The target is a tetracyclin repressor SlmA-like C-terminal domain-containing protein from Cyanophyceae.

Target sequence: MVRLSWTGTPLEIAIPELIRAVIAAHAINPRLHQVLNEEIPRSERLQQMQQAEERIAGLLRAYLERWNSRIHPSNLEMTVFILGRTVESLCHSAVIEHPDFVIDSQFEQEVSNLLLSYLVGKPLLNADLKP

Starting nanobody, numbered sequentially along the chain: QVQLVESGGGLVQAGGSLRLSCAASGFTNPIGIMAWYRQAPGKEREWVAAISAATGLTRYADSVKGRFTISRDNAKNTVYLQMNSLKPEDTAVYYCNVFEILPDLSADEYWGQGTQVTVSA

Here is the predicted structure of the unmutated complex.
Amino acid sequence: MVRLSWTGTPLEIAIPELIRAVIAAHAINPRLHQVLNEEIPRSERLQQMQQAEERIAGLLRAYLERWNSRIHPSNLEMTVFILGRTVESLCHSAVIEHPDFVIDSQFEQEVSNLLLSYLVGKPLLNADLKP
Amino acid sequence: QVQLVESGGGLVQAGGSLRLSCAASGFTNPIGIMAWYRQAPGKEREWVAAISAATGLTRYADSVKGRFTISRDNAKNTVYLQMNSLKPEDTAVYYCNVFEILPDLSADEYWGQGTQVTVSA
Repeated sequence: MVRLSWTGTPLEIAIPELIRAVIAAHAINPRLHQVLNEEIPRSERLQQMQQAEERIAGLLRAYLERWNSRIHPSNLEMTVFILGRTVESLCHSAVIEHPDFVIDSQFEQEVSNLLLSYLVGKPLLNADLKP
Repeated sequence: QVQLVESGGGLVQAGGSLRLSCAASGFTNPIGIMAWYRQAPGKEREWVAAISAATGLTRYADSVKGRFTISRDNAKNTVYLQMNSLKPEDTAVYYCNVFEILPDLSADEYWGQGTQVTVSA
């Protein structure tokens, strides 16, 4: 890949930018999100949410492939799944249950720290079973 | 219409200093990540430094840590690269870069045309 995209930027810069962007996407039109939940059939709403999750996963996968040796989790596909679903779920739930979180910079910071801690922090449950 | 214009390049002797500027125009929202990259002759473009518009956090490539400082002036929508203790291996074209993730979760990236920095022994 010859593109000099954000994948050249360290985790501590790139991950908060991703989180900020996902939160902003959910905050731009809260009334649109409400209409989608009420006016559009469940199958179409699910498809739209899956498309958002796929875009988040795509950005994460492209980024983490470059930084694979710098992160703790070794299973990239599982990591991207966990993080993509976590970010989308938190932002979606916040729009519905705590819209004040969506405009709070502390929420952005907490979600960013959650991802960063997962990616670079040492696990408390050591799966290394070597003797 | 988005434009990035670098300035401040030039010829300098080893040990000297230069300050690069990148004036960003045409952005209506907070800029995401602003960065400097460089490309020496015959080499691939490499990342040098980045700053988050949202948090102000900065990071540097190992080869420039302690010598280069990235900063941003939000009022002027301008990013700077202060380059001290310059070495001949810092000779390159320096590019300003902006990266954004848009509300539809697509990504946009913008590059300046570059400014030449030449460090003589």

All structures and binding outcomes here are computed predictions, and none has been measured.

Problem: The binder's F99, in CDR3, rests against the target's W6. What does F99→L do?

Solution: The swap is predicted to destabilize the complex and is dropped. Leucine still reaches W6, but other contacts shift: binder S52 gains a hydrogen bond to target E17, while binder Y37 loses its bond to the backbone of target S5. A broad aromatic ring probably fits beside the tryptophan better.

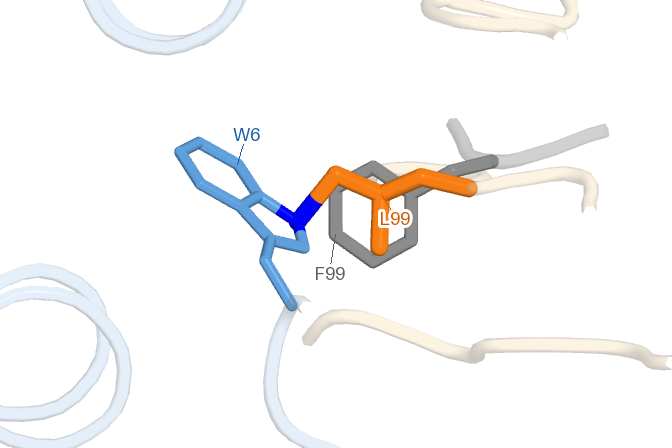
F99→L beside target W6, with the old side chain gray, the new one orange and the target blue. Only one of the repeated predictions is pictured each time, with dashes for its possible hydrogen bonds; a bond that most other predictions lack is treated as absent in the text.

Problem: In CDR3, L105 nestles among the target's helical residues V22, R55 and I56. How does L105→S fare?

Solution: The modelled interaction gets much weaker, so leucine stays. The variant cannot be placed reliably on the target. A small, polar serine presumably fails to cover this largely hydrophobic patch.

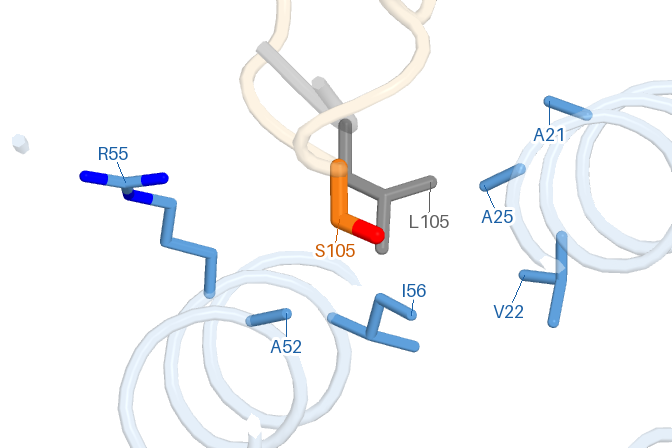
L105→S with target residues including V22, R55 and I56.

Problem: P103, also in CDR3, leans on target I28. What follows from P103→A?

Solution: The swap is predicted to be tolerated, but brings no gain and is not kept. Alanine only grazes target A25 and I28, suggesting that neither proline's rigid ring nor its contact with I28 is essential.

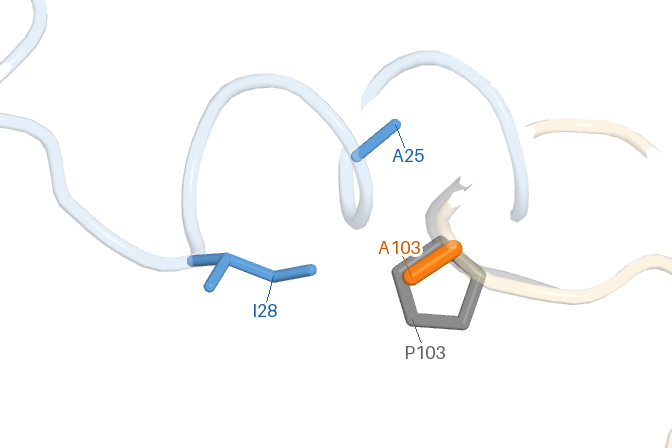
P103→A near target A25 and I28.

Problem: F99→V puts a short, branched side chain in place of the binder ring that meets target W6. What happens?

Solution: This step is predicted to be damaging, and F99 remains. Valine makes no consistent contact with the target, and binder I101 loses touch with target L59, as it does with F99→L. Position 99 appears to need more reach and surface than either aliphatic residue offers.

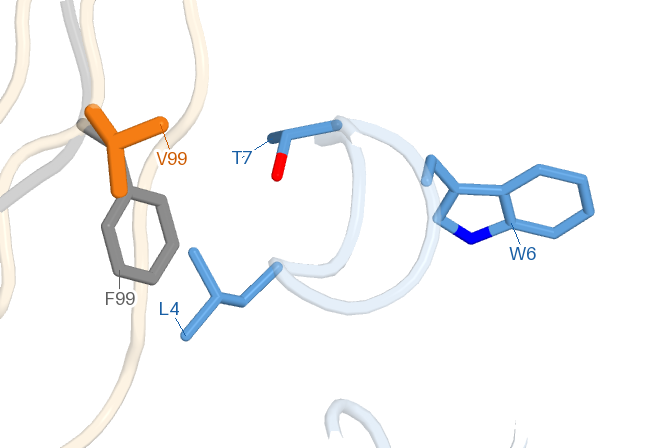
F99→V with target L4, W6 and T7.

Problem: What if L105→I changes the branching of the binder side chain lying against target V22, R55 and I56?

Solution: The modelled interaction is about as strong as before, and leucine is retained. Isoleucine meets the same residues, although binder P103 slips off target I28. Hydrophobic bulk seems to matter more here than exact shape.

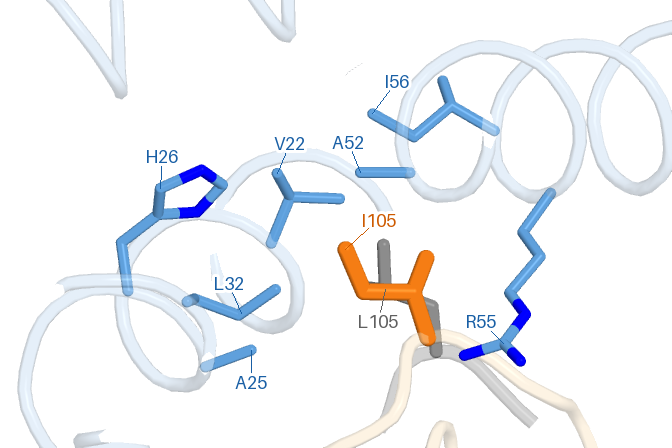
L105→I among target residues including V22, R55 and I56.

Problem: I33, in CDR1, touches target T9, I13 and E17. What is the effect of shortening it with I33→V?

Solution: Predicted stability hardly changes, so the swap is not adopted at this step. Valine keeps I13 and E17 but gives up T9, a contact that apparently contributes little.

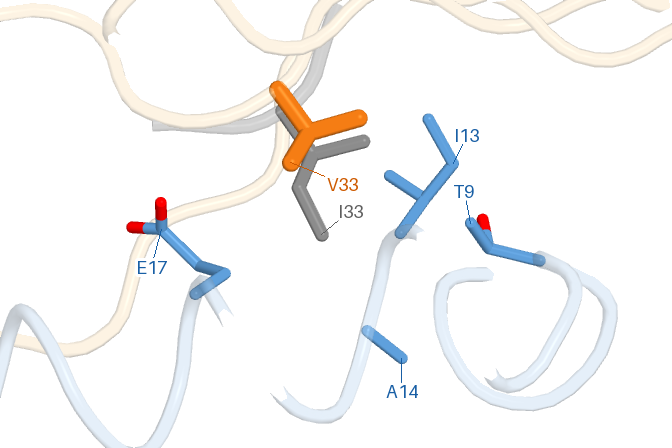
I33→V with target T9, I13, A14 and E17.

Problem: L105→D brings a negative charge to the binder position flanked by target V22, R55 and I56. How does the complex respond?

Solution: The swap is predicted to destabilize it severely and is discarded. No dependable binding arrangement emerges. Aspartate could in principle pair with R55, but losing the hydrophobic contact and burying a charge probably cost far more. Serine and isoleucine point to the same preference for a nonpolar side chain.

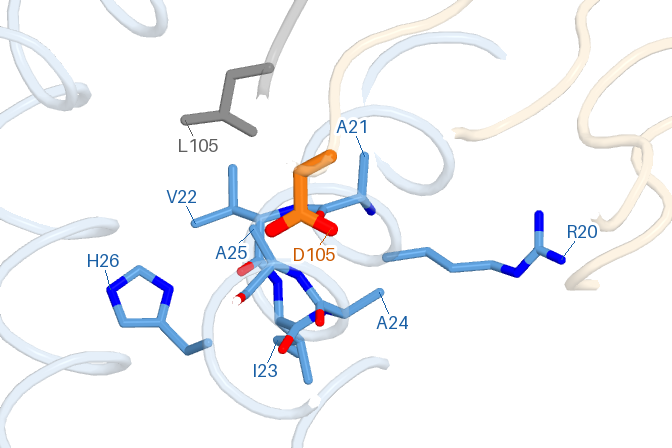
L105→D laid onto the earlier design's pose, with target R20 through H26.

Problem: The backbone of D104, in CDR3, forms a hydrogen bond with target R55. What comes of removing its side chain with D104→G?

Solution: This is predicted to be highly damaging, and aspartate stays. The variant has no trustworthy placement, so contacts cannot explain the result. Glycine could still make a backbone bond, but its flexibility may unsettle the loop that presents binder L105.

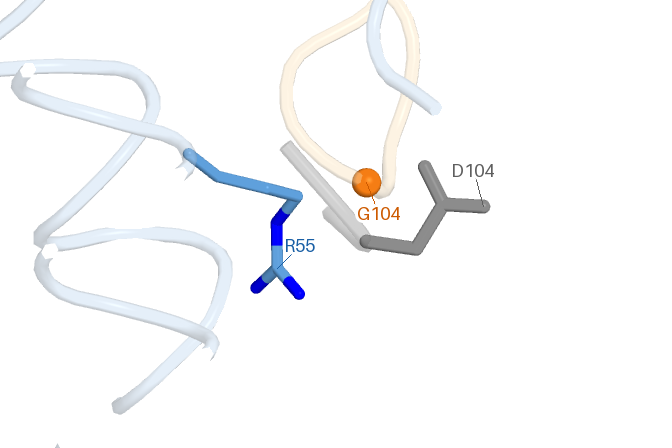
D104→G beside target R55.

Problem: G32, in CDR1, lies just within reach of target E17 and R20. What does G32→R change?

Solution: The modelled interaction holds about level, and glycine is kept. Arginine contacts both residues and forms a salt bridge with E17, but also sits near the positive R20. Attraction and repulsion may roughly cancel.

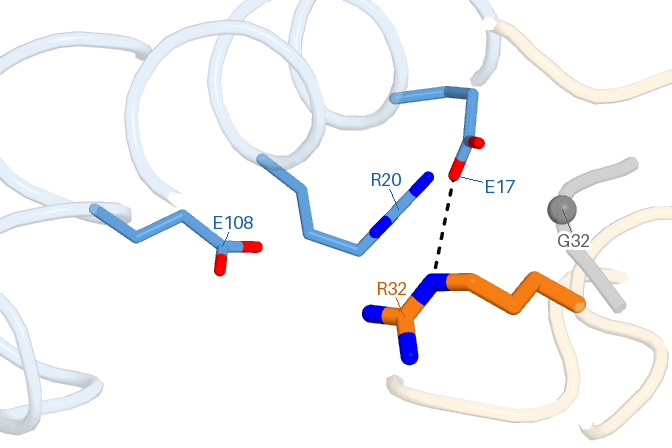
G32→R with target E17, R20 and E108.

Problem: L57, in CDR2, lies against target E12 and I13. How does L57→P compare?

Solution: Proline is predicted to be tolerated, without a benefit that would carry it forward. It merely brushes I13, while the binder's framework W47 picks up target G8. Leucine's contacts here seem dispensable.

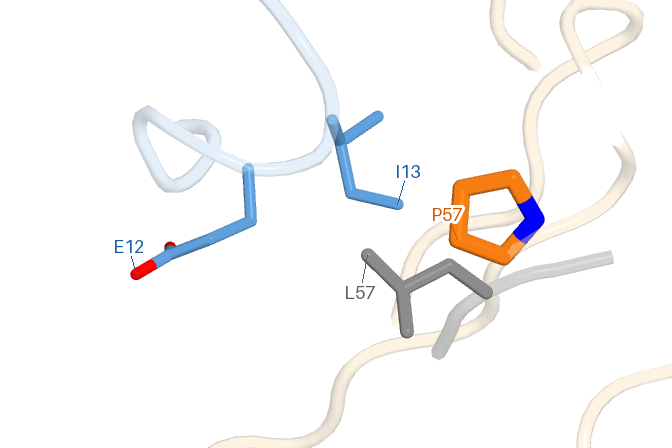
L57→P near target E12 and I13.

Problem: A54, in CDR2, sits against target R20. What is the result of A54→R?

Solution: The swap is predicted to stabilize the complex, and this variant replaces the starting nanobody as the best design so far. Arginine forms salt bridges with target E17 and E108 and a hydrogen bond to the backbone of target P16. Elsewhere, the backbone of binder I101 gains a hydrogen bond to target R20. The new arginine lies close to R20, as one at binder position 32 does, but here the additional polar partners probably outweigh the repulsion.

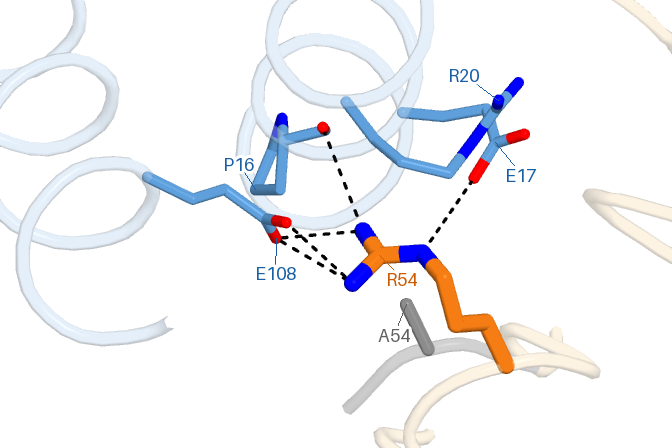
A54→R with target P16, E17, R20 and E108.

Problem: With R54 in place, the binder's A107 in CDR3 only skims target L59. What does A107→V do?

Solution: The modelled interaction gets stronger, and V107 joins the best design so far. Valine reaches target W6, while binder F99, I101 and P103 gain contacts with target T9, E17 and A25, respectively. Fuller nonpolar cover of the tryptophan is a likely reason, even though binder D104 loses its backbone bond to target R55.

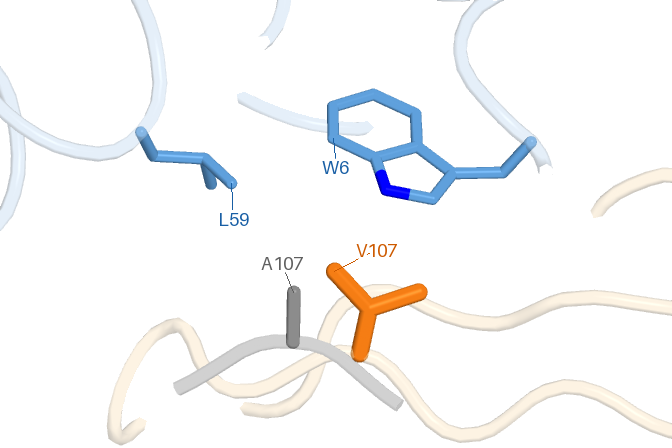
A107→V with target W6 and L59.

Problem: Binder D104 now makes only glancing contact with target R55. How does D104→S turn out?

Solution: It is predicted to be tolerated, with no advantage, so D104 remains. Serine likewise stays at the fringe of R55. The negative charge thus seems unnecessary in this design, which fits the idea that glycine's problem is flexibility, although the two swaps are made in different backgrounds.

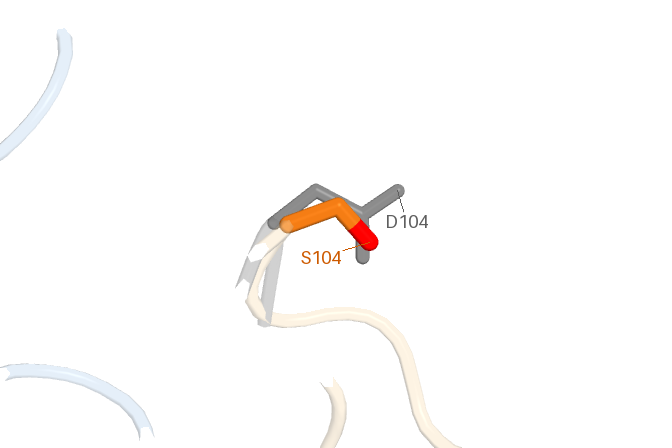
D104→S, with no target residue close enough to be drawn.

Problem: In the design carrying R54 and V107, binder I33 touches target I13 and E17. What does I33→V do in this setting?

Solution: Here the swap is predicted to be advantageous, and it is carried forward. Valine keeps both contacts, binder S52 gains a hydrogen bond to target E17, and binder L57 lets go of target E12. The smaller side chain may help S52 and R54 settle around E17, though the S52 bond also appears in variants predicted to be weaker. A swap's value can depend on its neighbours.

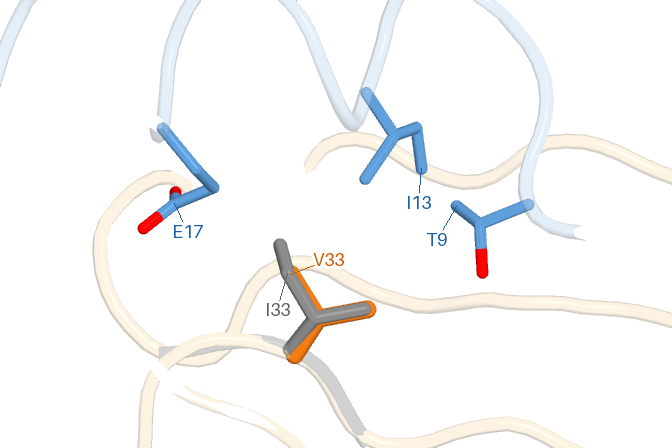
I33→V with target T9, I13 and E17.

Problem: Binder F99 now meets both W6 and T9 of the target. What happens when F99→W enlarges its ring?

Solution: Predicted stability is essentially unchanged, and phenylalanine stays. Tryptophan additionally reaches target S5, A14 and E17 and forms a hydrogen bond with T9. However, the hydrogen bonds from binder S52 to target E17 and from binder E109 to the backbone of target W6 disappear. The larger ring seems to trade some interactions for others.

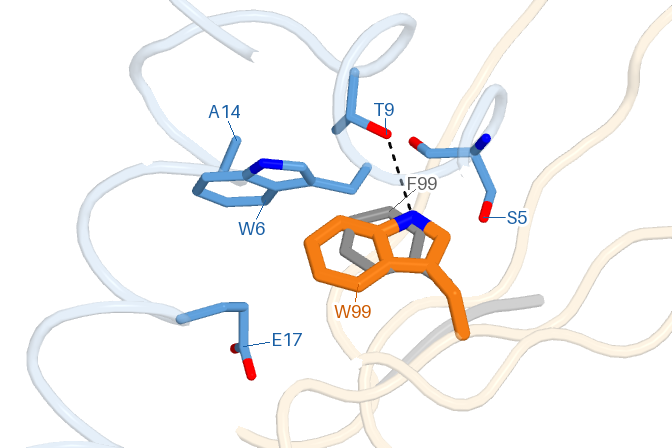
F99→W with target S5, W6, T9, A14 and E17.

Problem: A50, in CDR2, makes faint contact with target T9. How does A50→L affect the complex?

Solution: The modelled interaction gets weaker, so alanine is retained. Leucine presses against target T9, P10 and I13, and some contacts form elsewhere. Yet binder Y37 and S52 lose their hydrogen bonds to the target's S5 backbone and E17, and binder W47 leaves target G8. The added bulk probably nudges these neighbours out of position.

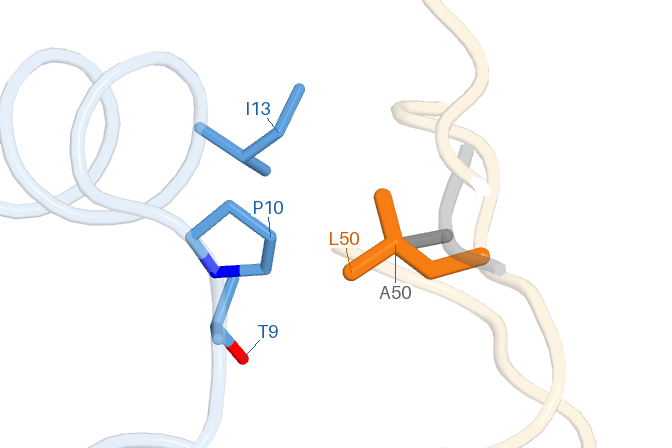
A50→L with target T9, P10 and I13.

Problem: T58, in CDR2, scarcely reaches target I13. What follows from T58→M?

Solution: The swap is predicted to be neutral and is left out. Methionine finds no lasting contact with the target, suggesting that this position contributes little to the interface.

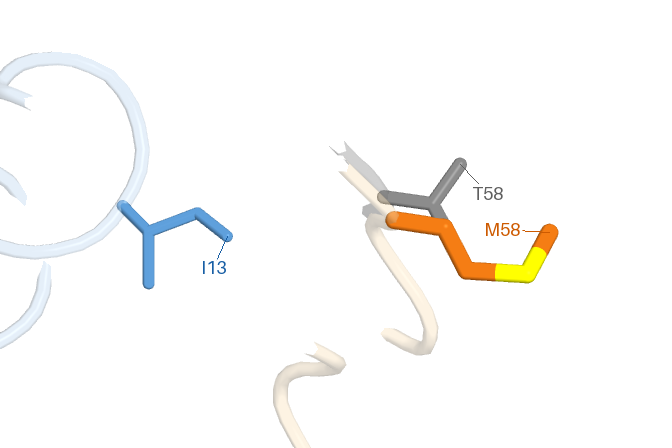
T58→M near target I13.

The best design overall combines I33→V, A54→R and A107→V, and its modelled interaction is much stronger than that of the starting nanobody.

Final sequence: QVQLVESGGGLVQAGGSLRLSCAASGFTNPIGVMAWYRQAPGKEREWVAAISARTGLTRYADSVKGRFTISRDNAKNTVYLQMNSLKPEDTAVYYCNVFEILPDLSVDEYWGQGTQVTVSA

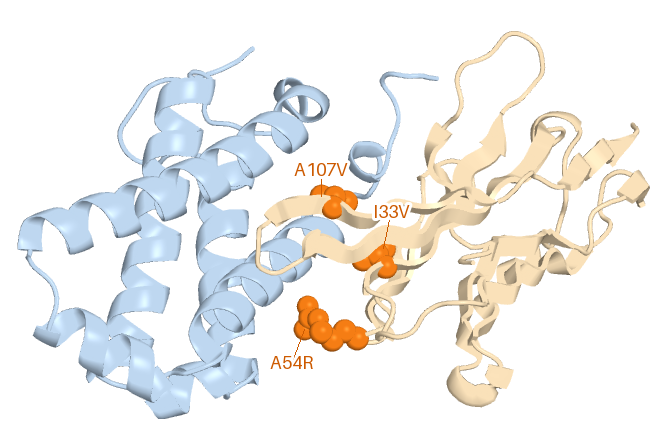
The whole final complex, with the target pale blue, the binder pale orange and the side chains from I33→V, A54→R and A107→V as orange spheres.

For this target, the predictions favor a CDR3 that covers hydrophobic surface. That means leucine or isoleucine at binder position 105 against target V22, R55 and I56, and an aromatic ring at 99 together with valine at 107 around target W6. Binder I101 and E109 and framework Y37 and W47 also line the modelled interface, though no swap tests them.

Around target E17, the predictions favor arginine at binder position 54, where it can also reach target E108, along with valine at 33 once R54 and V107 are present, and a small residue at 50. Binder positions 32, 57, 58 and 103 accept the swaps tried without gain. The changes to avoid are a small polar or acidic residue at 105, glycine at 104, a smaller aliphatic residue at 99 and the bulk of leucine at 50.